User: An aspartate on a strand of my target, a polymerase beta nucleotidyltransferase domain-containing protein from Thermoprotei, meets an arginine, a lysine and a tryptophan from my nanobody. What surrounds it?

Target sequence: MVFGIERIKYLEENWKNIALLVLNSARNLVDVKEAIVYGSVIKGRTMGSSDLDIALVIRNLDAKKLSELLIKIHLSLPEDISELVDLNLIDEKDEKEFLKFAGYYIILK

Starting nanobody: QLQLVESGGGLVQAGGSMRLSCAASRNLTVLWWGWHRQAPGKQRELVAKIIDDLPIYADSVKGRFTISRDNTKNTVYLQMNSLKVEDTAVYYCAARFLGSLEKYWGQGTQVTVSS

Predicted structure:
Amino acid sequence: MVFGIERIKYLEENWKNIALLVLNSARNLVDVKEAIVYGSVIKGRTMGSSDLDIALVIRNLDAKKLSELLIKIHLSLPEDISELVDLNLIDEKDEKEFLKFAGYYIILK
Amino acid sequence: QLQLVESGGGLVQAGGSMRLSCAASRNLTVLWWGWHRQAPGKQRELVAKIIDDLPIYADSVKGRFTISRDNTKNTVYLQMNSLKVEDTAVYYCAARFLGSLEKYWGQGTQVTVSS
Repeated sequence: MVFGIERIKYLEENWKNIALLVLNSARNLVDVKEAIVYGSVIKGRTMGSSDLDIALVIRNLDAKKLSELLIKIHLSLPEDISELVDLNLIDEKDEKEFLKFAGYYIILK
Repeated sequence: QLQLVESGGGLVQAGGSMRLSCAASRNLTVLWWGWHRQAPGKQRELVAKIIDDLPIYADSVKGRFTISRDNTKNTVYLQMNSLKVEDTAVYYCAARFLGSLEKYWGQGTQVTVSS
């Protein structure tokens, strides 16, 4: 488990590689358009309790299977990575509204 | 508007048990619930997270703590057994709801474990 200052350094140094791993893992399970990275880590405001905030933009997201999909994605990740990320799953149709409220973000394709 | 309210904290002797509860003030679809804690002079740390029925625990609490949820009550629980002085902290619940930009945090509840 990575805590405190070590967590801050790890997230700030590795957020892109982590997000790409998450995106690639999710694409084995569902049709993911892109990943949106947002929140404190990419704003340079990382705290010891911070997670890496990632929204996966999914084409034709089935709301009835949302929990199942989220579980499957987490299980497909190494445990230490799964513990660092805060996954949000959004339907492609909602992406524009999500970006409006996200503020600073980086899109990975 | 939406609030997470913790309850159940207090003073307990080492080796004892305590159950924390956290209720959401509105009925929203939850993506995950979590418990974090912050001991004096330390940074807040993850204790447990639950995604539907999949729990994830910090190594320091595995086998001693159990996270669970009751969707009909919009409530998450943390059952804490075999408590140690090192478990002394303010415990915060957290949740992410479907469609929310931000995760939500409770105000925290103090757990004090005396030897």

Expert: That is target D86, numbering each chain sequentially rather than by an antibody scheme. The site also includes a loop carrying D51, a helix presenting L66, L70, I71 and L75, and the aromatic pair F98 and F101. All structures and outcomes here are computed predictions, not measurements.

User: Binder R96, in CDR3, forms salt bridges with target D53 and D86 and touches N88. How would R96->H change the interaction?

Expert: It is predicted to weaken it, and no reliable pose emerges. Histidine is shorter and mostly neutral, so it probably cannot sustain those bridges.

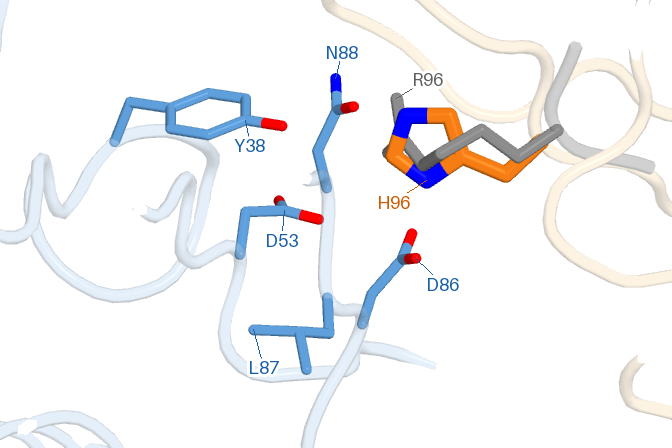
R96->H near target D53, D86 and N88, with the old side chain gray, the new one orange and target residues blue. Only one of the repeated predictions is pictured each time, with dashes for its possible hydrogen bonds; the text follows the consensus of the predictions, so the two can differ.

User: At that same salt-bridging position, does the R96->W variant bind more tightly than the running best?

Expert: No; predicted binding is weaker, with an uncertain pose. Aromatic bulk apparently cannot replace a positive charge.

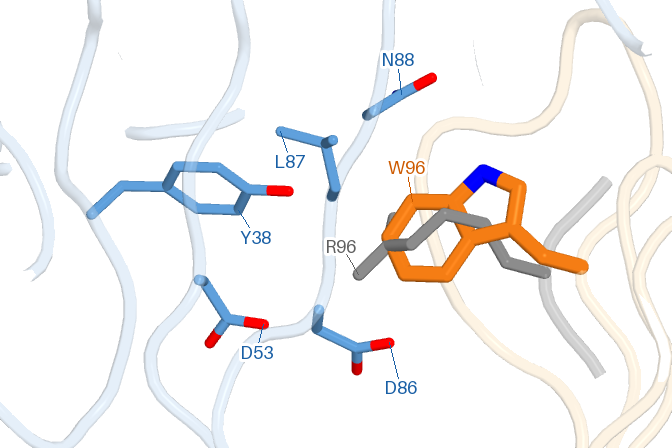
R96->W near target D53, D86 and N88.

User: Binder L54, in CDR2, rests against target I71 and L75. Tell me if L54->D compromises binding.

Expert: Yes, modelled binding is compromised. The variant has no dependable placement, plausibly because a carboxylate is costly to bury against hydrophobic side chains.

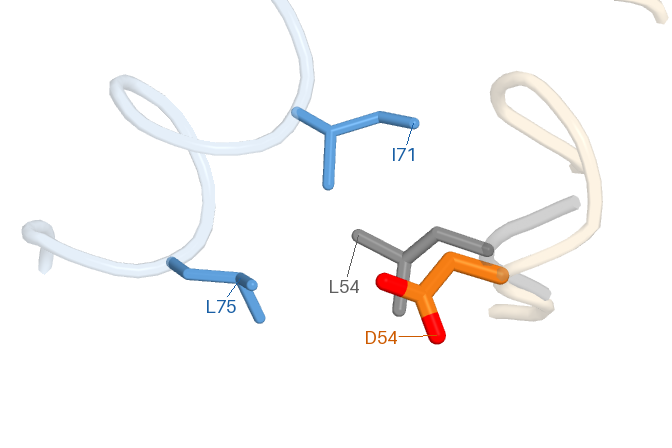
L54->D beside target I71 and L75.

User: Binder I51, in CDR2, contacts target L70, I71 and H74. With I51->R, would the complex be more or less stable?

Expert: Less stable, by prediction, with no clear pose. A long, charged side chain probably suits this largely nonpolar surface poorly. The starting design remains the running best.

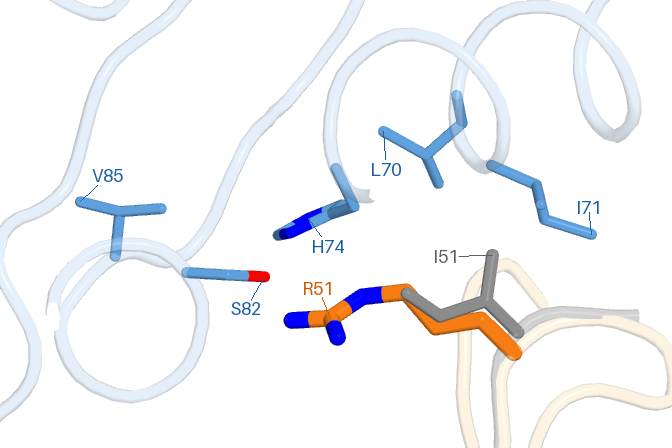
I51->R beside target L70, I71 and H74.

User: Binder W32, in CDR1, lies against target D86 and hydrogen-bonds to it. How would W32->H change the interaction?

Expert: It is predicted to strengthen it greatly, making this the running best. H32 only grazes target L70, D86 and L87, and binder D52 leaves target S67. However, the framework gains hydrogen bonds from H36 to target D51 and from the R44 backbone to target S50, while its Q43 reaches target I8. The smaller ring may let the nanobody settle more favorably.

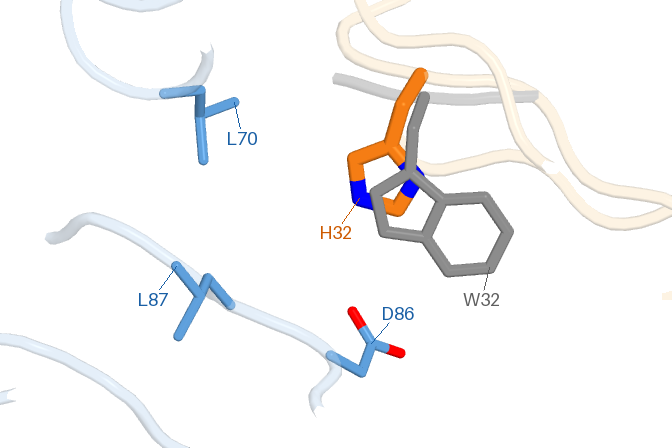
W32->H near target L70, D86 and L87.

User: Binder L31, in CDR1, touches target L66. Does the L31->F variant bind more tightly than the running best?

Expert: No; predicted binding is far weaker and the pose is unresolved. A rigid ring may fit badly against this helix.

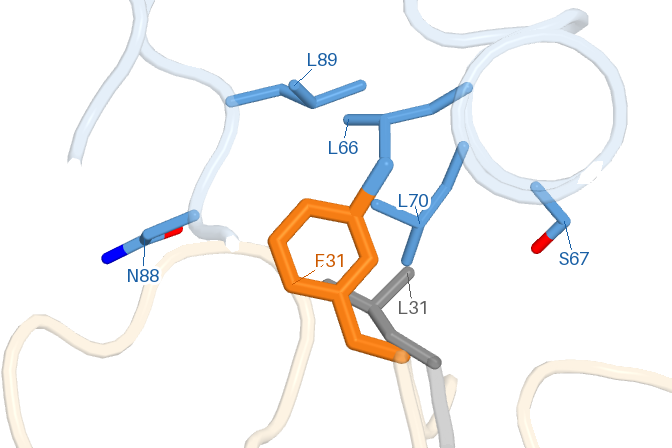
L31->F near target L66, S67 and L70.

User: Binder I56, in CDR2, leans on target H74. Tell me if I56->L compromises binding.

Expert: Yes, it is expected to. L56 has no lasting contact and the pose shifts. Binder L31 and H32 gain contacts, but the three framework contacts that came with W32->H disappear. Branching seems to matter even at equal size.

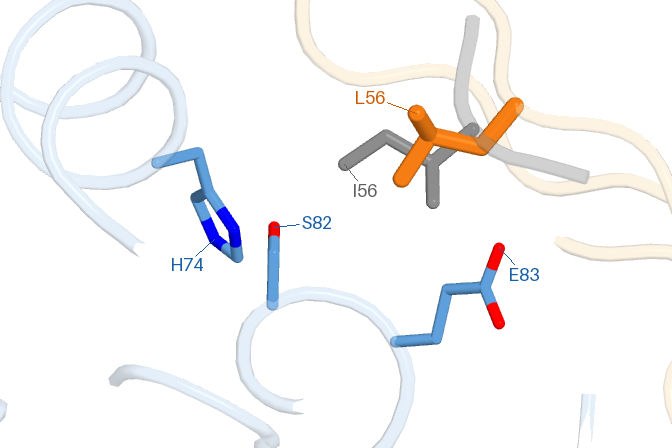
I56->L near target H74, S82 and E83.

User: Binder I51 contacts target L70, I71 and H74, binder I56 touches that same histidine, and CDR2's A58 grazes target E83. CDR3's K103 forms salt bridges with target D51 and D86. With I51->V, I56->E, A58->G and K103->R together, would the complex be more or less stable?

Expert: Far less stable in the prediction, with no trustworthy pose. Poorer helix packing or disturbed salt bridges could contribute, but no single substitution can be blamed.

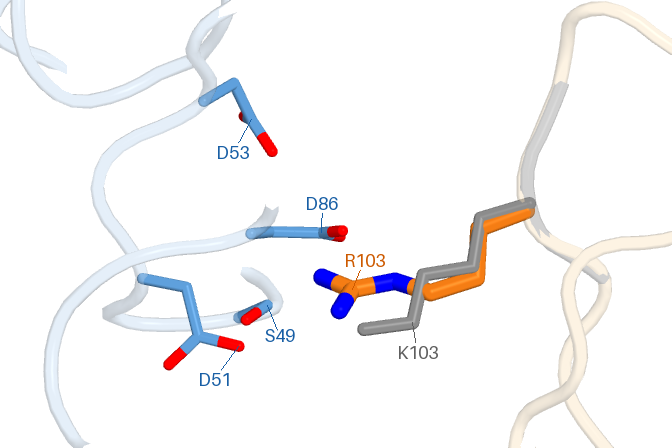
K103->R near target D51, D53 and D86, with the variant laid onto the earlier design's pose.

User: How would K103->H alone, replacing the lysine between target D51 and D86, change the interaction?

Expert: It is predicted to weaken it greatly, leaving the placement uncertain. Histidine probably lacks the reach and charge to hold both aspartates.

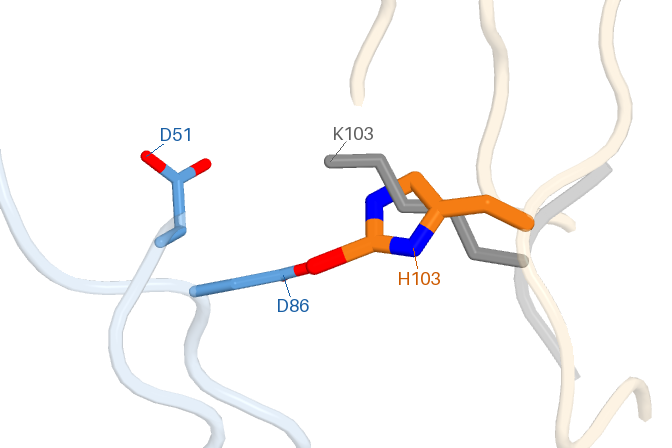
K103->H beside target D51 and D86.

User: Binder A58 only brushes target E83. Does the A58->L variant bind more tightly than the running best?

Expert: No; computed binding is far weaker. L58 reaches target F3 and some contacts appear elsewhere, but those from binder H36, Q43 and R44 to target D51, I8 and S50 are lost again. The added bulk may push the framework out of a favorable position.

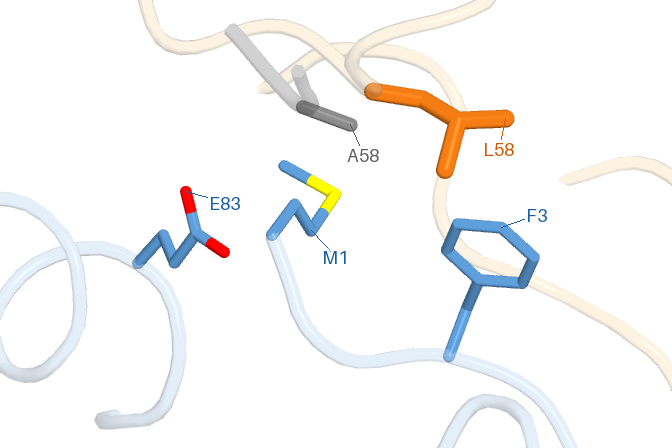
A58->L near target M1, F3 and E83.

User: Binder R96 now pairs with target D86 and touches N88. Tell me if R96->D compromises binding.

Expert: Yes, severely, according to the prediction. No convincing pose emerges, probably because repulsion replaces attraction to target D86. The running best still carries only W32->H.

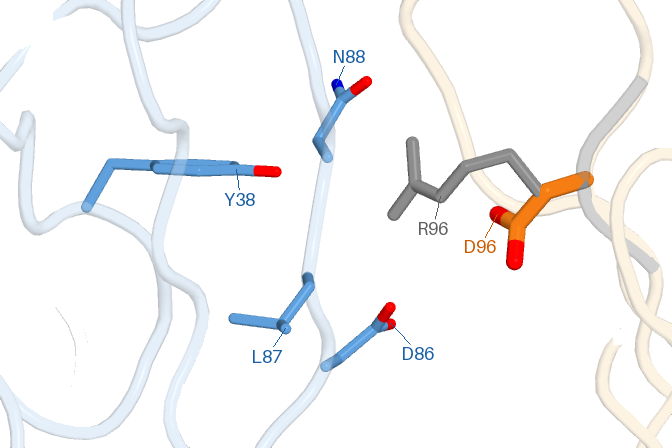
R96->D near target D86 and N88, with the variant laid onto the earlier design's pose.

User: Binder L101, in CDR3, sits against target E97, F98 and F101. If L101->F went in, would the complex be more or less stable?

Expert: Far more stable, as modelled, so this becomes the running best. The phenylalanine keeps those contacts, adds target I90 and D94, and hydrogen-bonds through its backbone to target N88. Its ring likely fills this partly aromatic patch more completely.

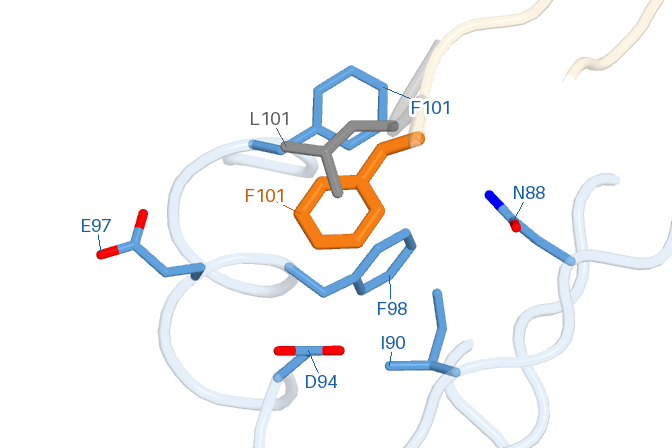
Binder L101->F among target N88, I90, D94, F98 and F101.

User: How would L54->F, replacing the leucine against target I71 and L75, change the interaction?

Expert: It likely wouldn't change predicted binding, so the running best stands. F54 touches the same pair, with some contacts rearranged nearby. Either hydrophobic side chain seems adequate.

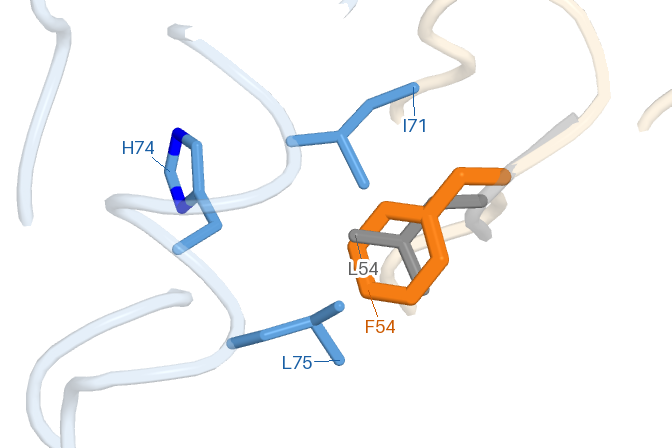
L54->F beside target I71, H74 and L75.

User: Binder V30, in CDR1, has no persistent target contact. Does the V30->I variant bind more tightly than the running best?

Expert: No, predicted binding is essentially unchanged, and valine stays. Isoleucine also fails to engage the target, which probably explains it.

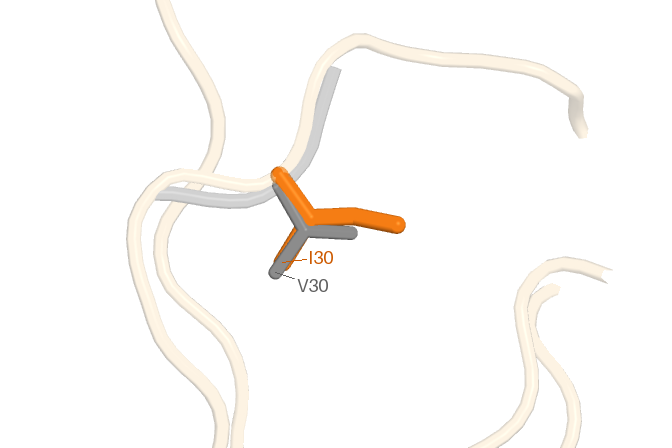
V30->I, with no target residue close enough to draw.

User: Binder L31 touches target L66, binder H32 grazes target L70, D86 and L87, binder A58 brushes target E83, and binder K103 bridges target D51 and D86. Tell me if combining L31->W, H32->Y, A58->S and K103->L compromises binding.

Expert: Yes, modelled binding is badly compromised. W31 contacts target L66 and L70, Y32 has no stable partner, and S58 still brushes target E83. L103 loses both salt bridges, and binder H36 loses its bond to target D51. The missing charge is a plausible cause, consistent with K103->H, but this variant does not isolate it.

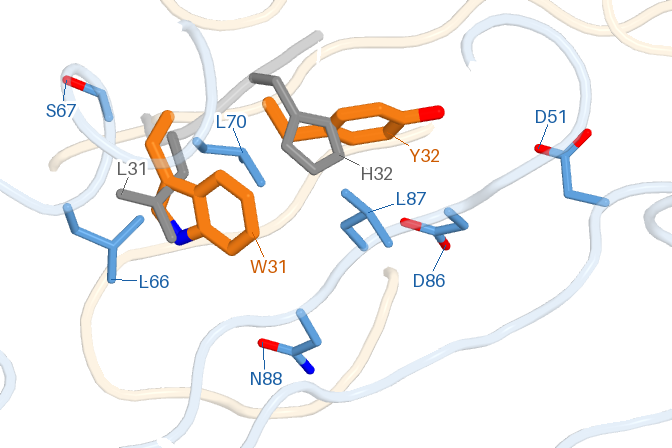
L31->W and H32->Y near target L66, L70 and D86.

User: Binder H32 lies lightly against target D86, and binder L54 contacts target I71 and L75. In CDR3, L98 skims target L66 and E102 touches target F101. With H32->E, L54->F, L98->Y and E102->P, would the complex be more or less stable?

Expert: More stable, by prediction, and all four enter the running best. Y98 rests on target L66 and hydrogen-bonds to S67, while F54 and P102 keep their predecessors' partners. E32 puts a negative charge near target D86, normally a liability. Among other rearrangements, binder L31 gains target S67 and L70, and binder K49 trades a hydrogen bond to target S82 for one to H74. A closer fit along the helix may help, but no substitution can take the credit alone.

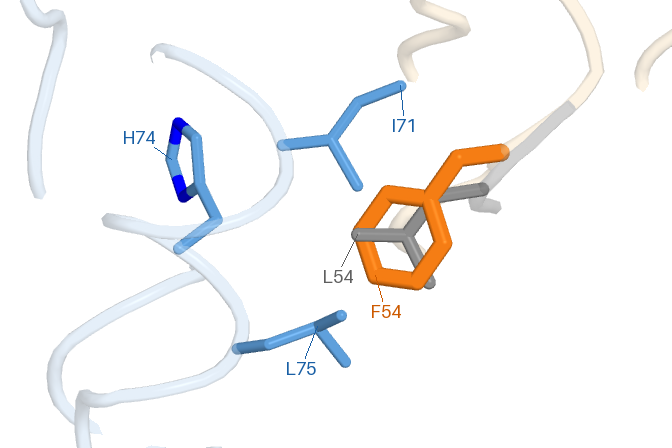
L54->F near target I71, H74 and L75.

User: Binder E32 sits near target D86, and CDR2's D52 hydrogen-bonds to target S67 and touches I71. Binder P55 and F97 have no consistent target partners. How would E32->T, D52->E, P55->A and F97->E change the interaction?

Expert: They are expected to leave it about the same, so none is kept. T32 grazes target L70, E52 retains the aspartate's partners, and A55 and E97 remain unengaged. Binder K49 loses its bond to target H74, which might offset any relief from repulsion.

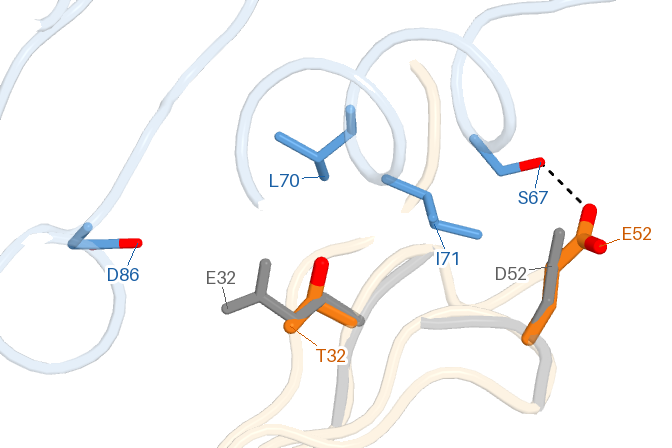
D52->E and E32->T near target S67, L70, I71 and D86.

User: Binder Y98 contacts target L66 and hydrogen-bonds to S67. Does the Y98->I variant bind more tightly than the running best?

Expert: No, computed binding is essentially unchanged, and tyrosine stays. I98 loses the hydrogen bond and scarcely reaches target L66, while binder D52 leaves target I71. The contacts do not explain why these losses cost so little.

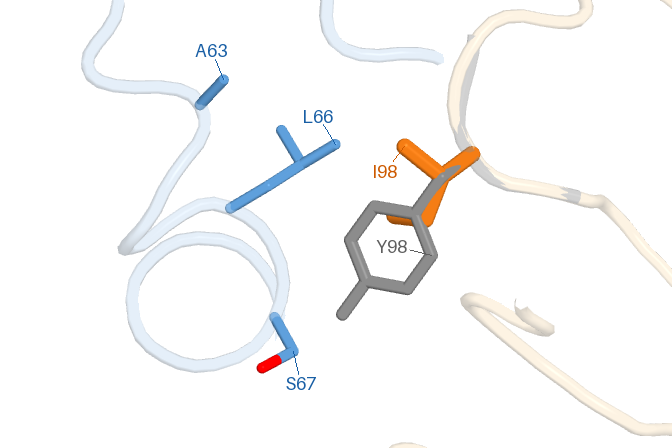
Y98->I near target A63, L66 and S67.

User: Binder D52 bonds to target S67 and touches I71. Tell me if D52->E alone compromises binding.

Expert: No, predicted binding is intact but no better, so aspartate stays. Glutamate keeps both contacts and adds packing against target S67, suggesting that either length fits.

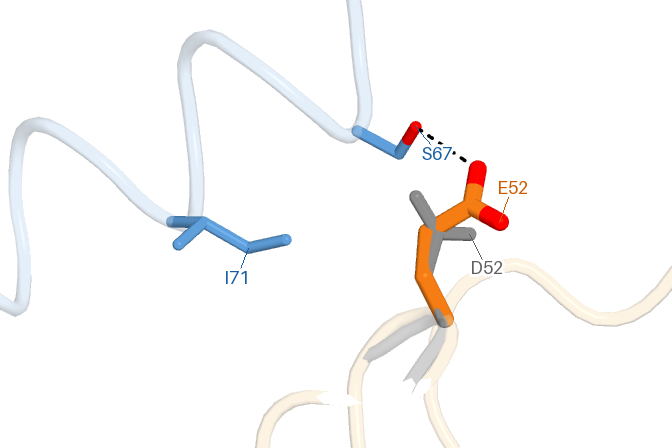
D52->E beside target S67 and I71.

User: Which design is best overall, and what does this target want from a binder?

Expert: The best carries W32->E, L54->F, L98->Y, L101->F and E102->P relative to the start. It has a confidently modelled interface and is predicted to bind far better.

Its sequence is: QLQLVESGGGLVQAGGSMRLSCAASRNLTVLEWGWHRQAPGKQRELVAKIIDDFPIYADSVKGRFTISRDNTKNTVYLQMNSLKVEDTAVYYCAARFYGSFPKYWGQGTQVTVSS

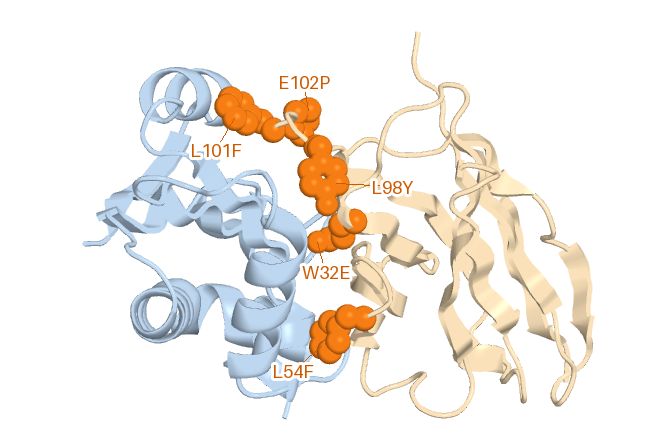
The final complex, with the target pale blue, the binder pale orange and side chains that differ from the start as orange spheres.

The predictions favor long, positive side chains facing the target's aspartates: binder R96 against target D86, and binder K103 against target D51 and D86. Along the target helix from L66 to L75, they favor the binder's aliphatic L31, I51 and I56, with leucine or phenylalanine at 54.

The clearest predicted gains come from phenylalanine at binder 101, against target I90, F98 and F101, and from replacing tryptophan at binder 32 with the smaller histidine. Glutamate and threonine also appear acceptable at 32, though only seen in combinations. Binder positions 30, 52 and 98 tolerate the substitutions tried.

The predictions argue against removing the positive charge at binder 96 or 103, adding charge at 51 or 54, or placing phenylalanine at 31. They also disfavor leucine at 56 or 58, where a modest change comes with lost framework contacts to the target's loop at S50 and D51.